User: How can a small binder grip a surface where hydrophobic patches lie among arginines, lysines and glutamates, covering the greasy parts without stranding a charge? The site is on a NIPSNAP domain-containing protein from Alphaproteobacteria.

Target: MIVDFRTYTLSVGYVPKFLELFENIGLPIQKKILGNFLAMFKHEFGNTNEIIHMWGYESFQDREKRRSECAKNEEFLAYVKEARQYIIKQEVKLLIPTPSSPILRVKS

Starting 64-residue minibinder: MNLEEMSFQELMELAREVMLDYGVKKGKISKDKAETWLWYIGSDESNKYSLIDQLKEMIKKYLQ

Structure prediction before any mutation:
């Protein structure tokens, strides 16, 4: 399993609006296509205009295939049109769980 | 023109020209849809892996 670790910097004060849009519209579409939504976080303190969310995939090729399908989806693109106005920056890290990670034991 | 020899940034610059200047003017795609898709591709560095083939397909589609 690989983890797509995504950090979004949002317009000041728009974390609640973005979460509403993601949870009600973006997530149902993306969950169907990308398959394995792992978690989403906001900061209790730190950078309060930042959110973090993570997707799991079987391989890099699985990620590329699913993300390519997602980018062709008209409902997803309509969601992106609404969501992009709140997104200042996207940072993406591709992570590999270490052997002790609980996520590996849950999936076995 | 050989798309296989172009960098991702060069492909993005060409796609922007082809989709916004030719595709929209010819009515093949709406301005909103073209701008949204181009933003989406360009907003995430990892899309150079995920979407480079689709980017080339879109360029070819609107060059005709």
């Amino acid at each position: 399993m690989i983890v797509d670790f995504r950090t979004y910097t949002l317009s000041v004060g728009y974390v609640p609006k973005f979460l509403e849009l993601f949870e009600n519209i973006g997530l149902p579409i993306q969950k169907k296509i990308l398959g394995n939504f792992l978690a989403m976080f906001k900061h209790e303190f730190g950078n309060t205009n930042e959110i973090i969310h993570m997707w799991g995939y079987e391989s890099f090729q699985d990620r590329e295939k699913r993300r390519s399908e997602c980018a062709k989806n008209e409902e997803f693109l309509a969601y992106v049109k609404e969501a992009r106005q709140y997104i200042i920056k996207q940072e993406v890290k591709l992570l590999i769980p270490t052997p002790s990670s609980p996520i590996l034991r849950v999936k076995s | 023109m050989n798309l296989e020899e172009m960098s991702f940034q060069e492909l993005m610059e060409l796609a922007r020209e082809v989709m916004l200047d030719y595709g929209v003017k010819k009515g093949k795609i709406s301005k909103d849809k073209a701008e949204t898709w181009l933003w989406y591709i360009g907003s995430d560095e990892s899309n150079k892996y995920s979407l480079i083939d689709q980017l080339k397909e879109m360029i070819k589609k609107y060059l005709q």

Expert: It has to match both shape and charge, here using helices 2 and 3 and the loop between them. All structures and binding effects that follow come from computation rather than experiment.

User: What does p.Lys33Pro/p.Ser46Thr in the binder do?

Expert: It is predicted to weaken binding greatly. Lys33 in helix 2 pairs with target Glu74, and Ser46 in helix 3 hydrogen-bonds to target Arg63. The variant cannot be placed reliably; proline may disrupt the helix, though either substitution could be responsible.

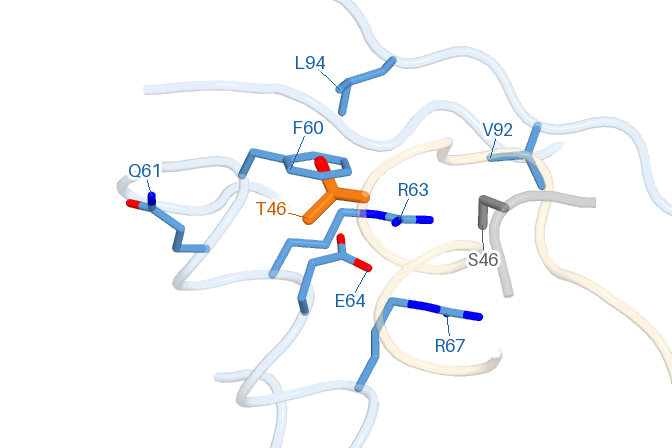
Binder p.Ser46Thr is overlaid on the earlier pose near target Arg63 and Val92, with the old side chain gray, the new orange and target residues blue. The close-ups each come from a single predicted structure, whose polar contacts are dashed; the text goes by what most predictions agree on, which may be fewer bonds.

User: And p.Asp32Phe/p.Asn47Tyr?

Expert: Binding is predicted to weaken sharply, leaving no dependable arrangement. Asp32 forms a salt bridge with target Lys81, and Asn47 hydrogen-bonds to target Arg67. Bulky rings probably replace these small polar groups poorly.

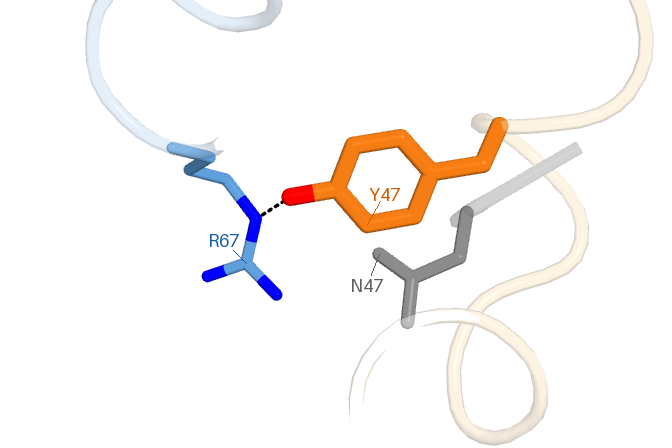
Binder p.Asn47Tyr is shown beside target Arg67.

User: What about p.Trp37Val/p.Ser50Arg?

Expert: This step is predicted to weaken binding severely, and its geometry is uncertain. Valine may fall short of target Leu77, which Trp37 covers. Ser50 hydrogen-bonds to target Arg63 and Glu64, where arginine could bring crowding and repulsion.

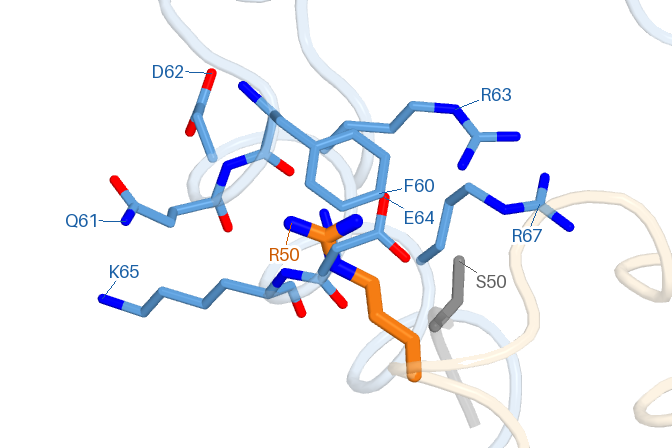
Binder p.Ser50Arg is overlaid on the earlier pose near target Arg63, Glu64 and Arg67.

User: How does p.Thr36Met/p.Asn47Thr fare?

Expert: Much weaker binding is predicted, with no trustworthy placement. Thr36 rests against target Val80 and Lys81, where methionine may be too long, while threonine at 47 may miss the hydrogen bond to target Arg67.

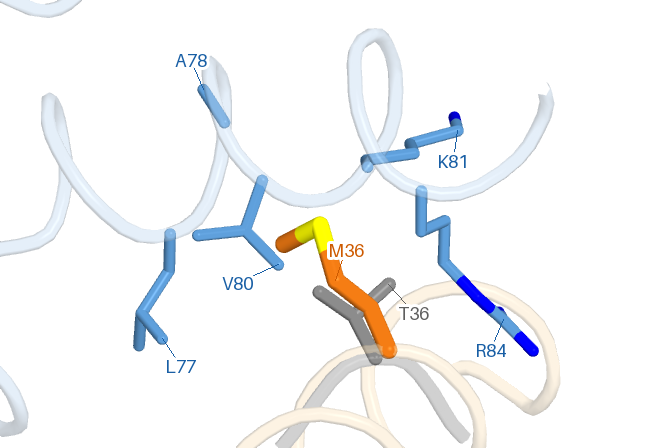
Binder p.Thr36Met is overlaid on the earlier pose near target Val80, Lys81 and Arg84.

User: And p.Glu35Val alone?

Expert: It is predicted to weaken binding greatly, leaving the complex unresolved. Glu35 in helix 2 only grazes target Arg84, so direct contacts do not explain the result.

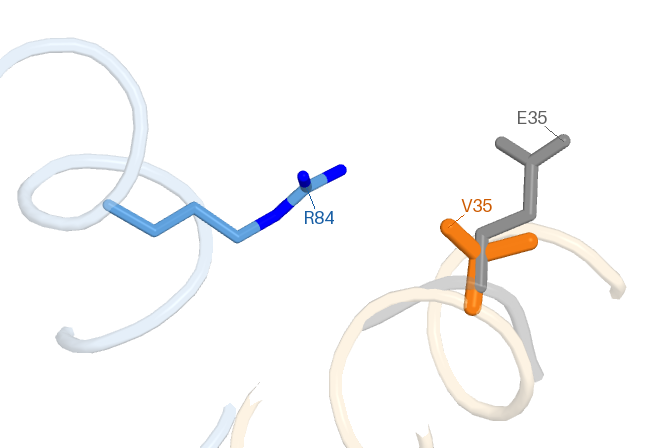
Binder p.Glu35Val is shown beside target Arg84.

User: What happens with p.Tyr40Leu/p.Asp44Glu?

Expert: The pair is predicted to strengthen binding and becomes the running best. Leu40 in helix 2 keeps tyrosine's packing against target Ala71 and Phe76, though here it misses Val80. In the loop, Glu44 retains the salt bridges to target Arg6 and Arg67 and now also lies against Gln90 and Val92 on a target strand. Binder Ser43 loses its hydrogen bond to that glutamine. Glutamate's extra methylene plausibly adds packing while preserving charge, but neither substitution can be credited alone.

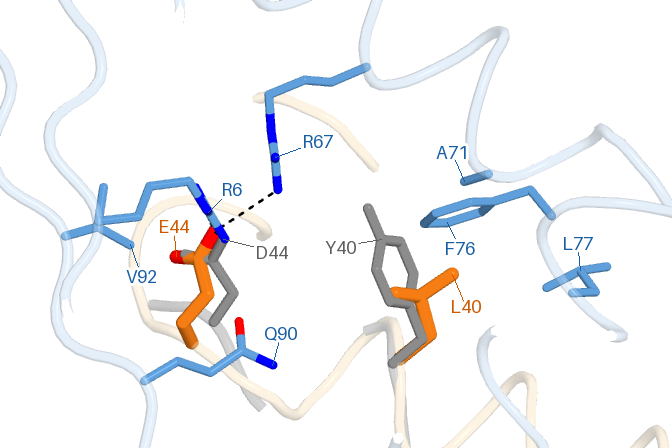
Binder p.Tyr40Leu/p.Asp44Glu is shown with target Arg6, Arg67, Ala71, Phe76, Gln90 and Val92.

User: From there, what does p.Lys33His/p.Trp39Asp do?

Expert: Predicted binding weakens drastically, and the binder's position is unclear. Trp39 covers target Val80, Arg84 and Ile87, a largely hydrophobic surface that probably suits a small carboxylate badly. Histidine may also forfeit Lys33's salt bridge to target Glu74.

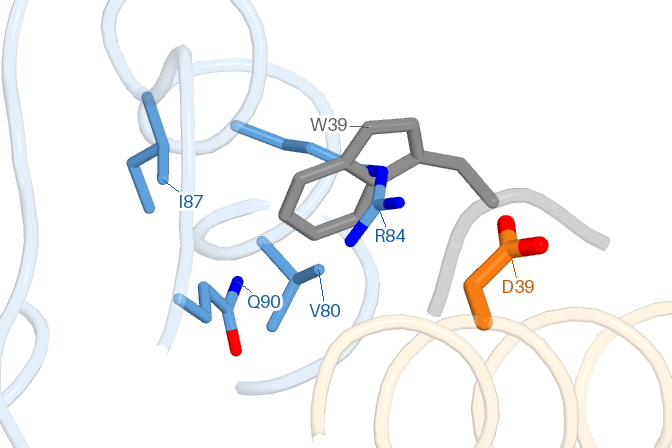
Binder p.Trp39Asp is shown with target Val80, Arg84 and Ile87.

User: And p.Ser46Gly?

Expert: This is predicted to weaken binding greatly. The hydrogen bond to target Arg63 disappears, and glycine merely brushes target Glu64. Binder Glu44 picks up that arginine but leaves target Gln90. The missing hydroxyl probably matters, and glycine may also loosen helix 3.

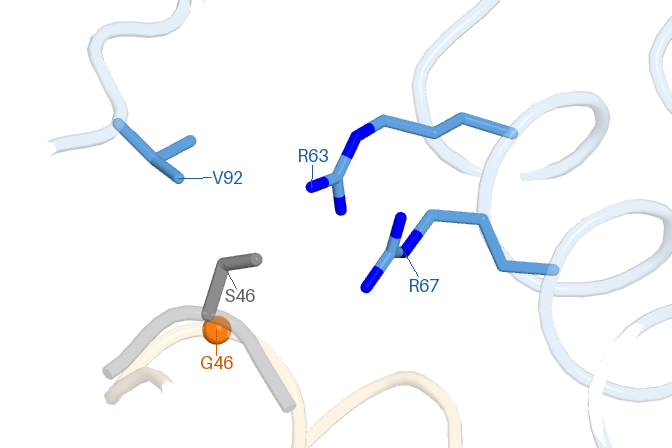
Binder p.Ser46Gly is shown with target Arg63, Arg67 and Val92.

User: What about p.Glu35Asp/p.Glu44Arg?

Expert: A steep weakening of binding is predicted, without a credible docked structure. Arginine puts a positive charge where Glu44 pairs with target Arg6 and Arg67, so repulsion is likely. Shortening Glu35, near target Arg84, may contribute too.

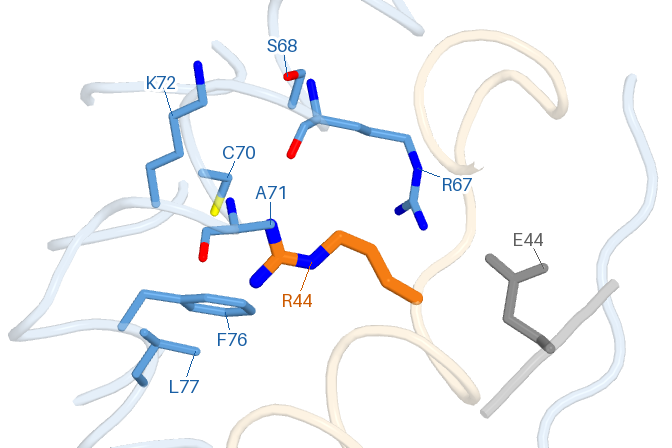
Binder p.Glu44Arg is overlaid on the earlier pose, with target Arg67, Ala71 and Phe76 drawn.

User: How about p.Thr36Tyr/p.Trp39Gln?

Expert: Together they are predicted to weaken binding severely, and the new contacts are uncertain. Both original residues lie against target Val80. Tyrosine may overfill threonine's space, while glutamine lacks tryptophan's broad nonpolar face.

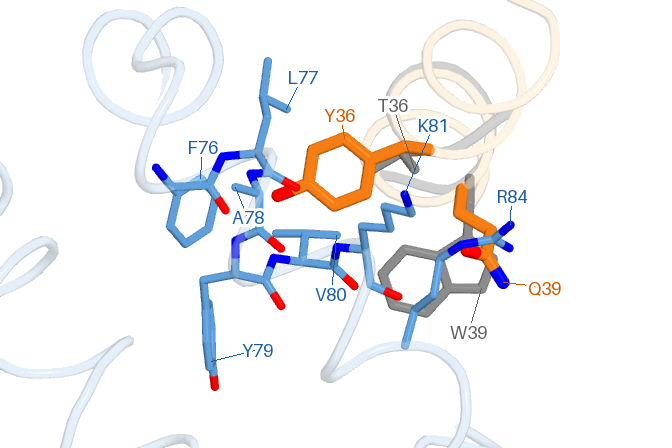
Binder p.Thr36Tyr/p.Trp39Gln is overlaid on the earlier pose near target Val80, Lys81 and Arg84.

User: And p.Leu40Glu/p.Leu51Val?

Expert: Binding is expected to weaken greatly, with no reliable fit. Glutamate would bring charge against target Ala71 and Phe76, probably a costly burial. In helix 3, valine may not reach target Ser68 and Ala71 as Leu51 does.

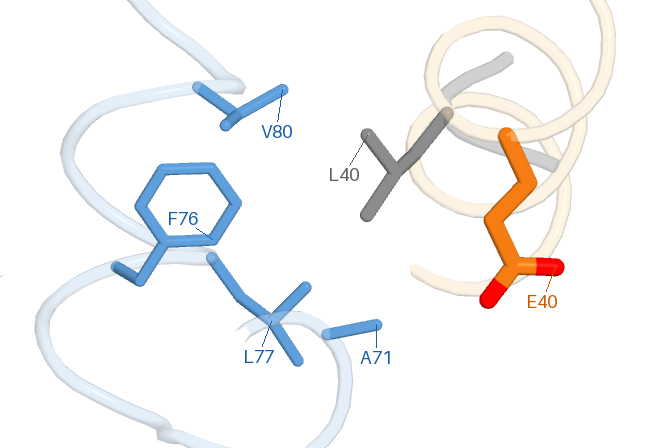
Binder p.Leu40Glu is shown with target Ala71, Phe76 and Val80.

User: What does p.Gln54Asn do?

Expert: It is predicted to strengthen binding and joins the running best. Gln54 in helix 3 leans on target Lys72, whereas asparagine settles against target Ser68, hydrogen-bonding to its backbone and side chain. Binder Leu51 gives up contact with that serine, while binder Ser50 gains a hydrogen bond to target Arg63 and packing against Arg67. The shorter side chain seems to hold the same amide at a better distance.

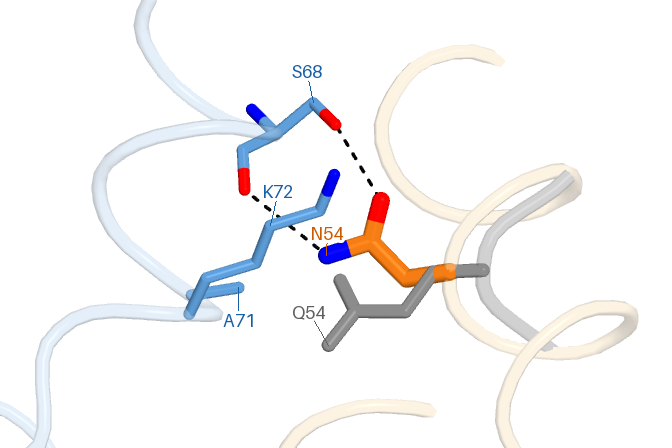
Binder p.Gln54Asn is shown with target Ser68, Ala71 and Lys72.

User: And p.Asn54Ile?

Expert: That step is predicted to weaken binding sharply. Isoleucine touches target Lys72, but its side chain cannot hydrogen-bond to Ser68, and binder Ser50 loses its bonds to target Arg63 and Arg67. New contacts with target Leu77 and Gln90 apparently cannot replace this polar network.

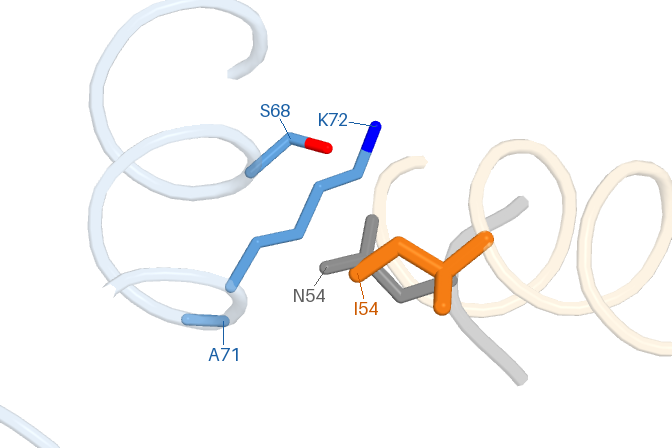
Binder p.Asn54Ile is shown with target Ser68, Ala71 and Lys72.

User: What comes of p.Gly23Ala/p.Lys33Asp?

Expert: Binding is predicted to strengthen, and both substitutions enter the running best. Reversing the charge at 33 switches its salt bridge from target Glu74 to Lys81. Target Arg84 also gains a salt bridge from binder Asp32, plus a hydrogen bond and packing from binder Thr36. An acidic stretch plausibly suits these basic neighbours. Position 23 has no lasting target contact before or after, but alanine could stabilize helix 1, so the credit remains uncertain.

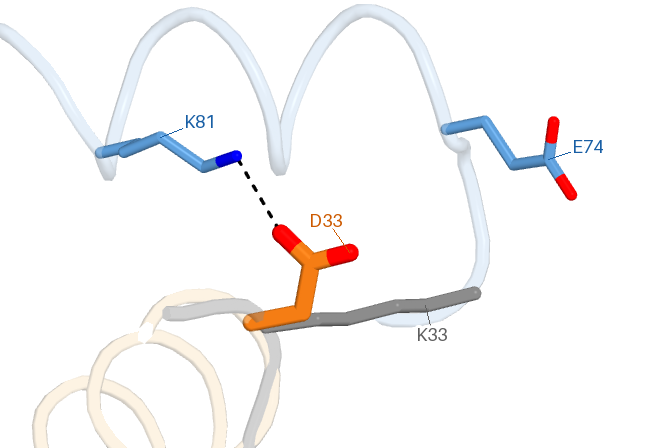
Binder p.Lys33Asp is shown with target Glu74 and Lys81.

User: And p.Trp37Ile/p.Asn54Thr?

Expert: Far weaker binding is predicted, with no settled orientation. Isoleucine offers target Leu77 less surface than tryptophan, and threonine may not reproduce asparagine's hydrogen bonds to target Ser68.

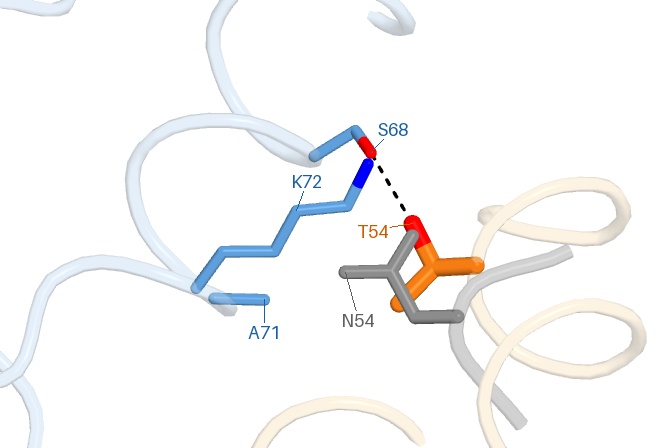
Binder p.Asn54Thr is shown with target Ser68, Ala71 and Lys72.

User: How does p.Leu40Phe/p.Ser46Met fare?

Expert: It is predicted to weaken binding greatly. Phenylalanine keeps target Ala71 and Phe76 and reaches Arg67 and Cys70, but leaves Val80, which Leu40 touches in the running best. Methionine loses the hydrogen bond to target Arg63. Binder Trp37 and Tyr49 part from target Leu77 and Phe60 respectively, suggesting that added bulk shifts the interface.

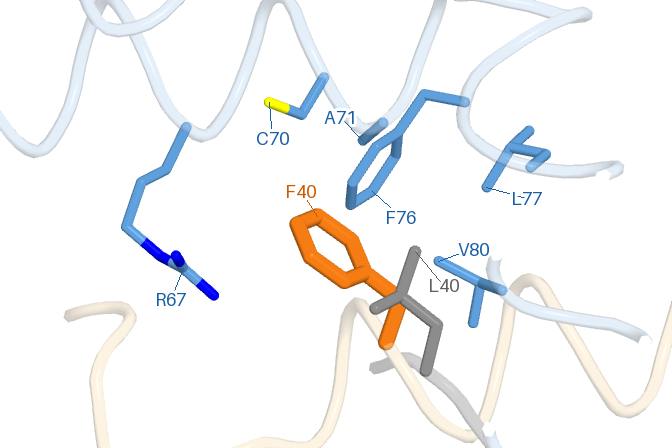
Binder p.Leu40Phe is shown with target Arg67, Cys70, Ala71, Phe76 and Val80.

User: What about p.Asn54Ser/p.Glu57Tyr?

Expert: Modelled binding weakens severely. Serine only skims target Ser68, and tyrosine trades Glu57's salt bridge with target Lys72 for packing. Binder Ser46 and Asn47 also lose their hydrogen bonds to target Arg63 and Arg67, so helix 3 seems less well anchored despite gains elsewhere.

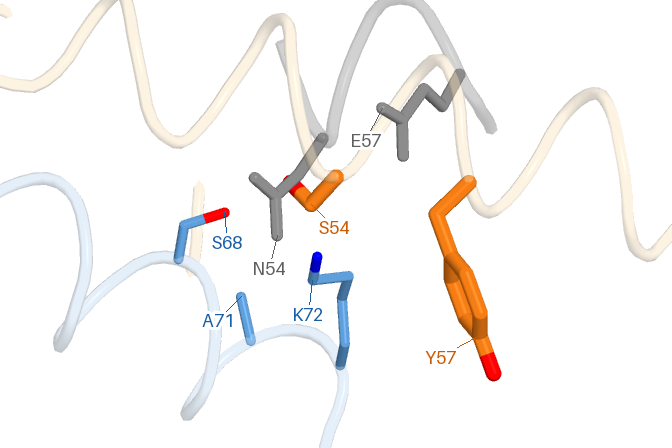
Binder p.Asn54Ser/p.Glu57Tyr is shown with target Ser68, Ala71 and Lys72.

User: And p.Asp33Asn/p.Ser46Thr?

Expert: This pair is predicted to weaken binding, though less drastically. Asparagine reduces the salt bridge with target Lys81 to a hydrogen bond, while threonine keeps the bond to target Arg63 and adds contact with Val92. Lost charge is a plausible cause, but threonine's branching may also carry a cost.

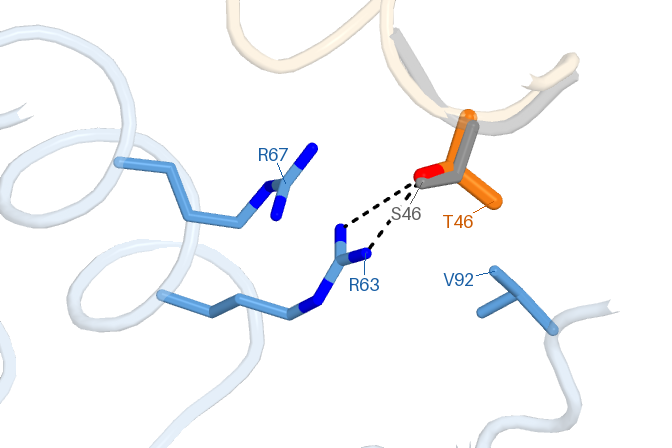
Binder p.Ser46Thr is shown with target Arg63, Arg67 and Val92.

User: Which design is best overall?

Expert: The one carrying p.Gly23Ala/p.Lys33Asp/p.Tyr40Leu/p.Asp44Glu/p.Gln54Asn, which is predicted to bind far more strongly than the start, with a confidently modelled interface.

Its sequence: MNLEEMSFQELMELAREVMLDYAVKKGKISKDDAETWLWLIGSEESNKYSLIDNLKEMIKKYLQ

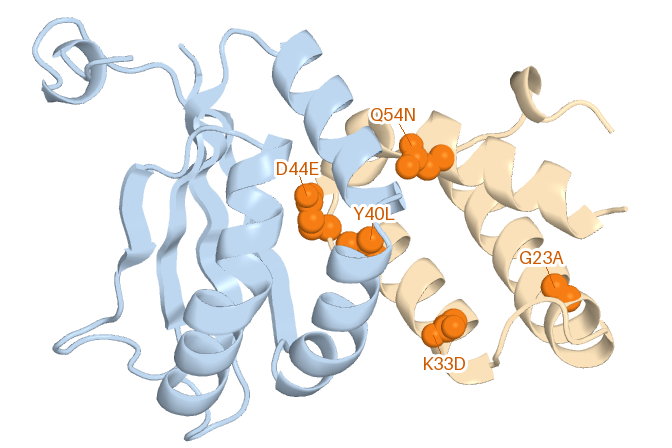
The whole final complex shows the target pale blue and the binder pale orange, with side chains that differ from the start as orange spheres.

User: What does this target want from a binder?

Expert: The predictions favor acidic side chains facing its basic ones: binder Asp32 and Asp33 by target Lys81 and Arg84, binder Glu44 at target Arg6 and Arg67, and binder Glu57 at target Lys72. They favor binder Trp37, Trp39 and Leu40, with a compact Thr36, over the hydrophobic surface formed by target Ala71, Phe76, Leu77, Val80 and Ile87. Along helix 3 they favor small hydrogen-bonding groups: Ser46, Asn47 and Ser50 toward target Arg63, Glu64 and Arg67, and binder Asn54 toward target Ser68.

They disfavor positive charge beside the target's arginines, polar groups on the hydrophobic patch, extra bulk at the small positions, and proline or glycine in the contacting helices. Much of that is inferred from paired substitutions; the single changes most directly support keeping binder Glu35, Ser46 and Asn54.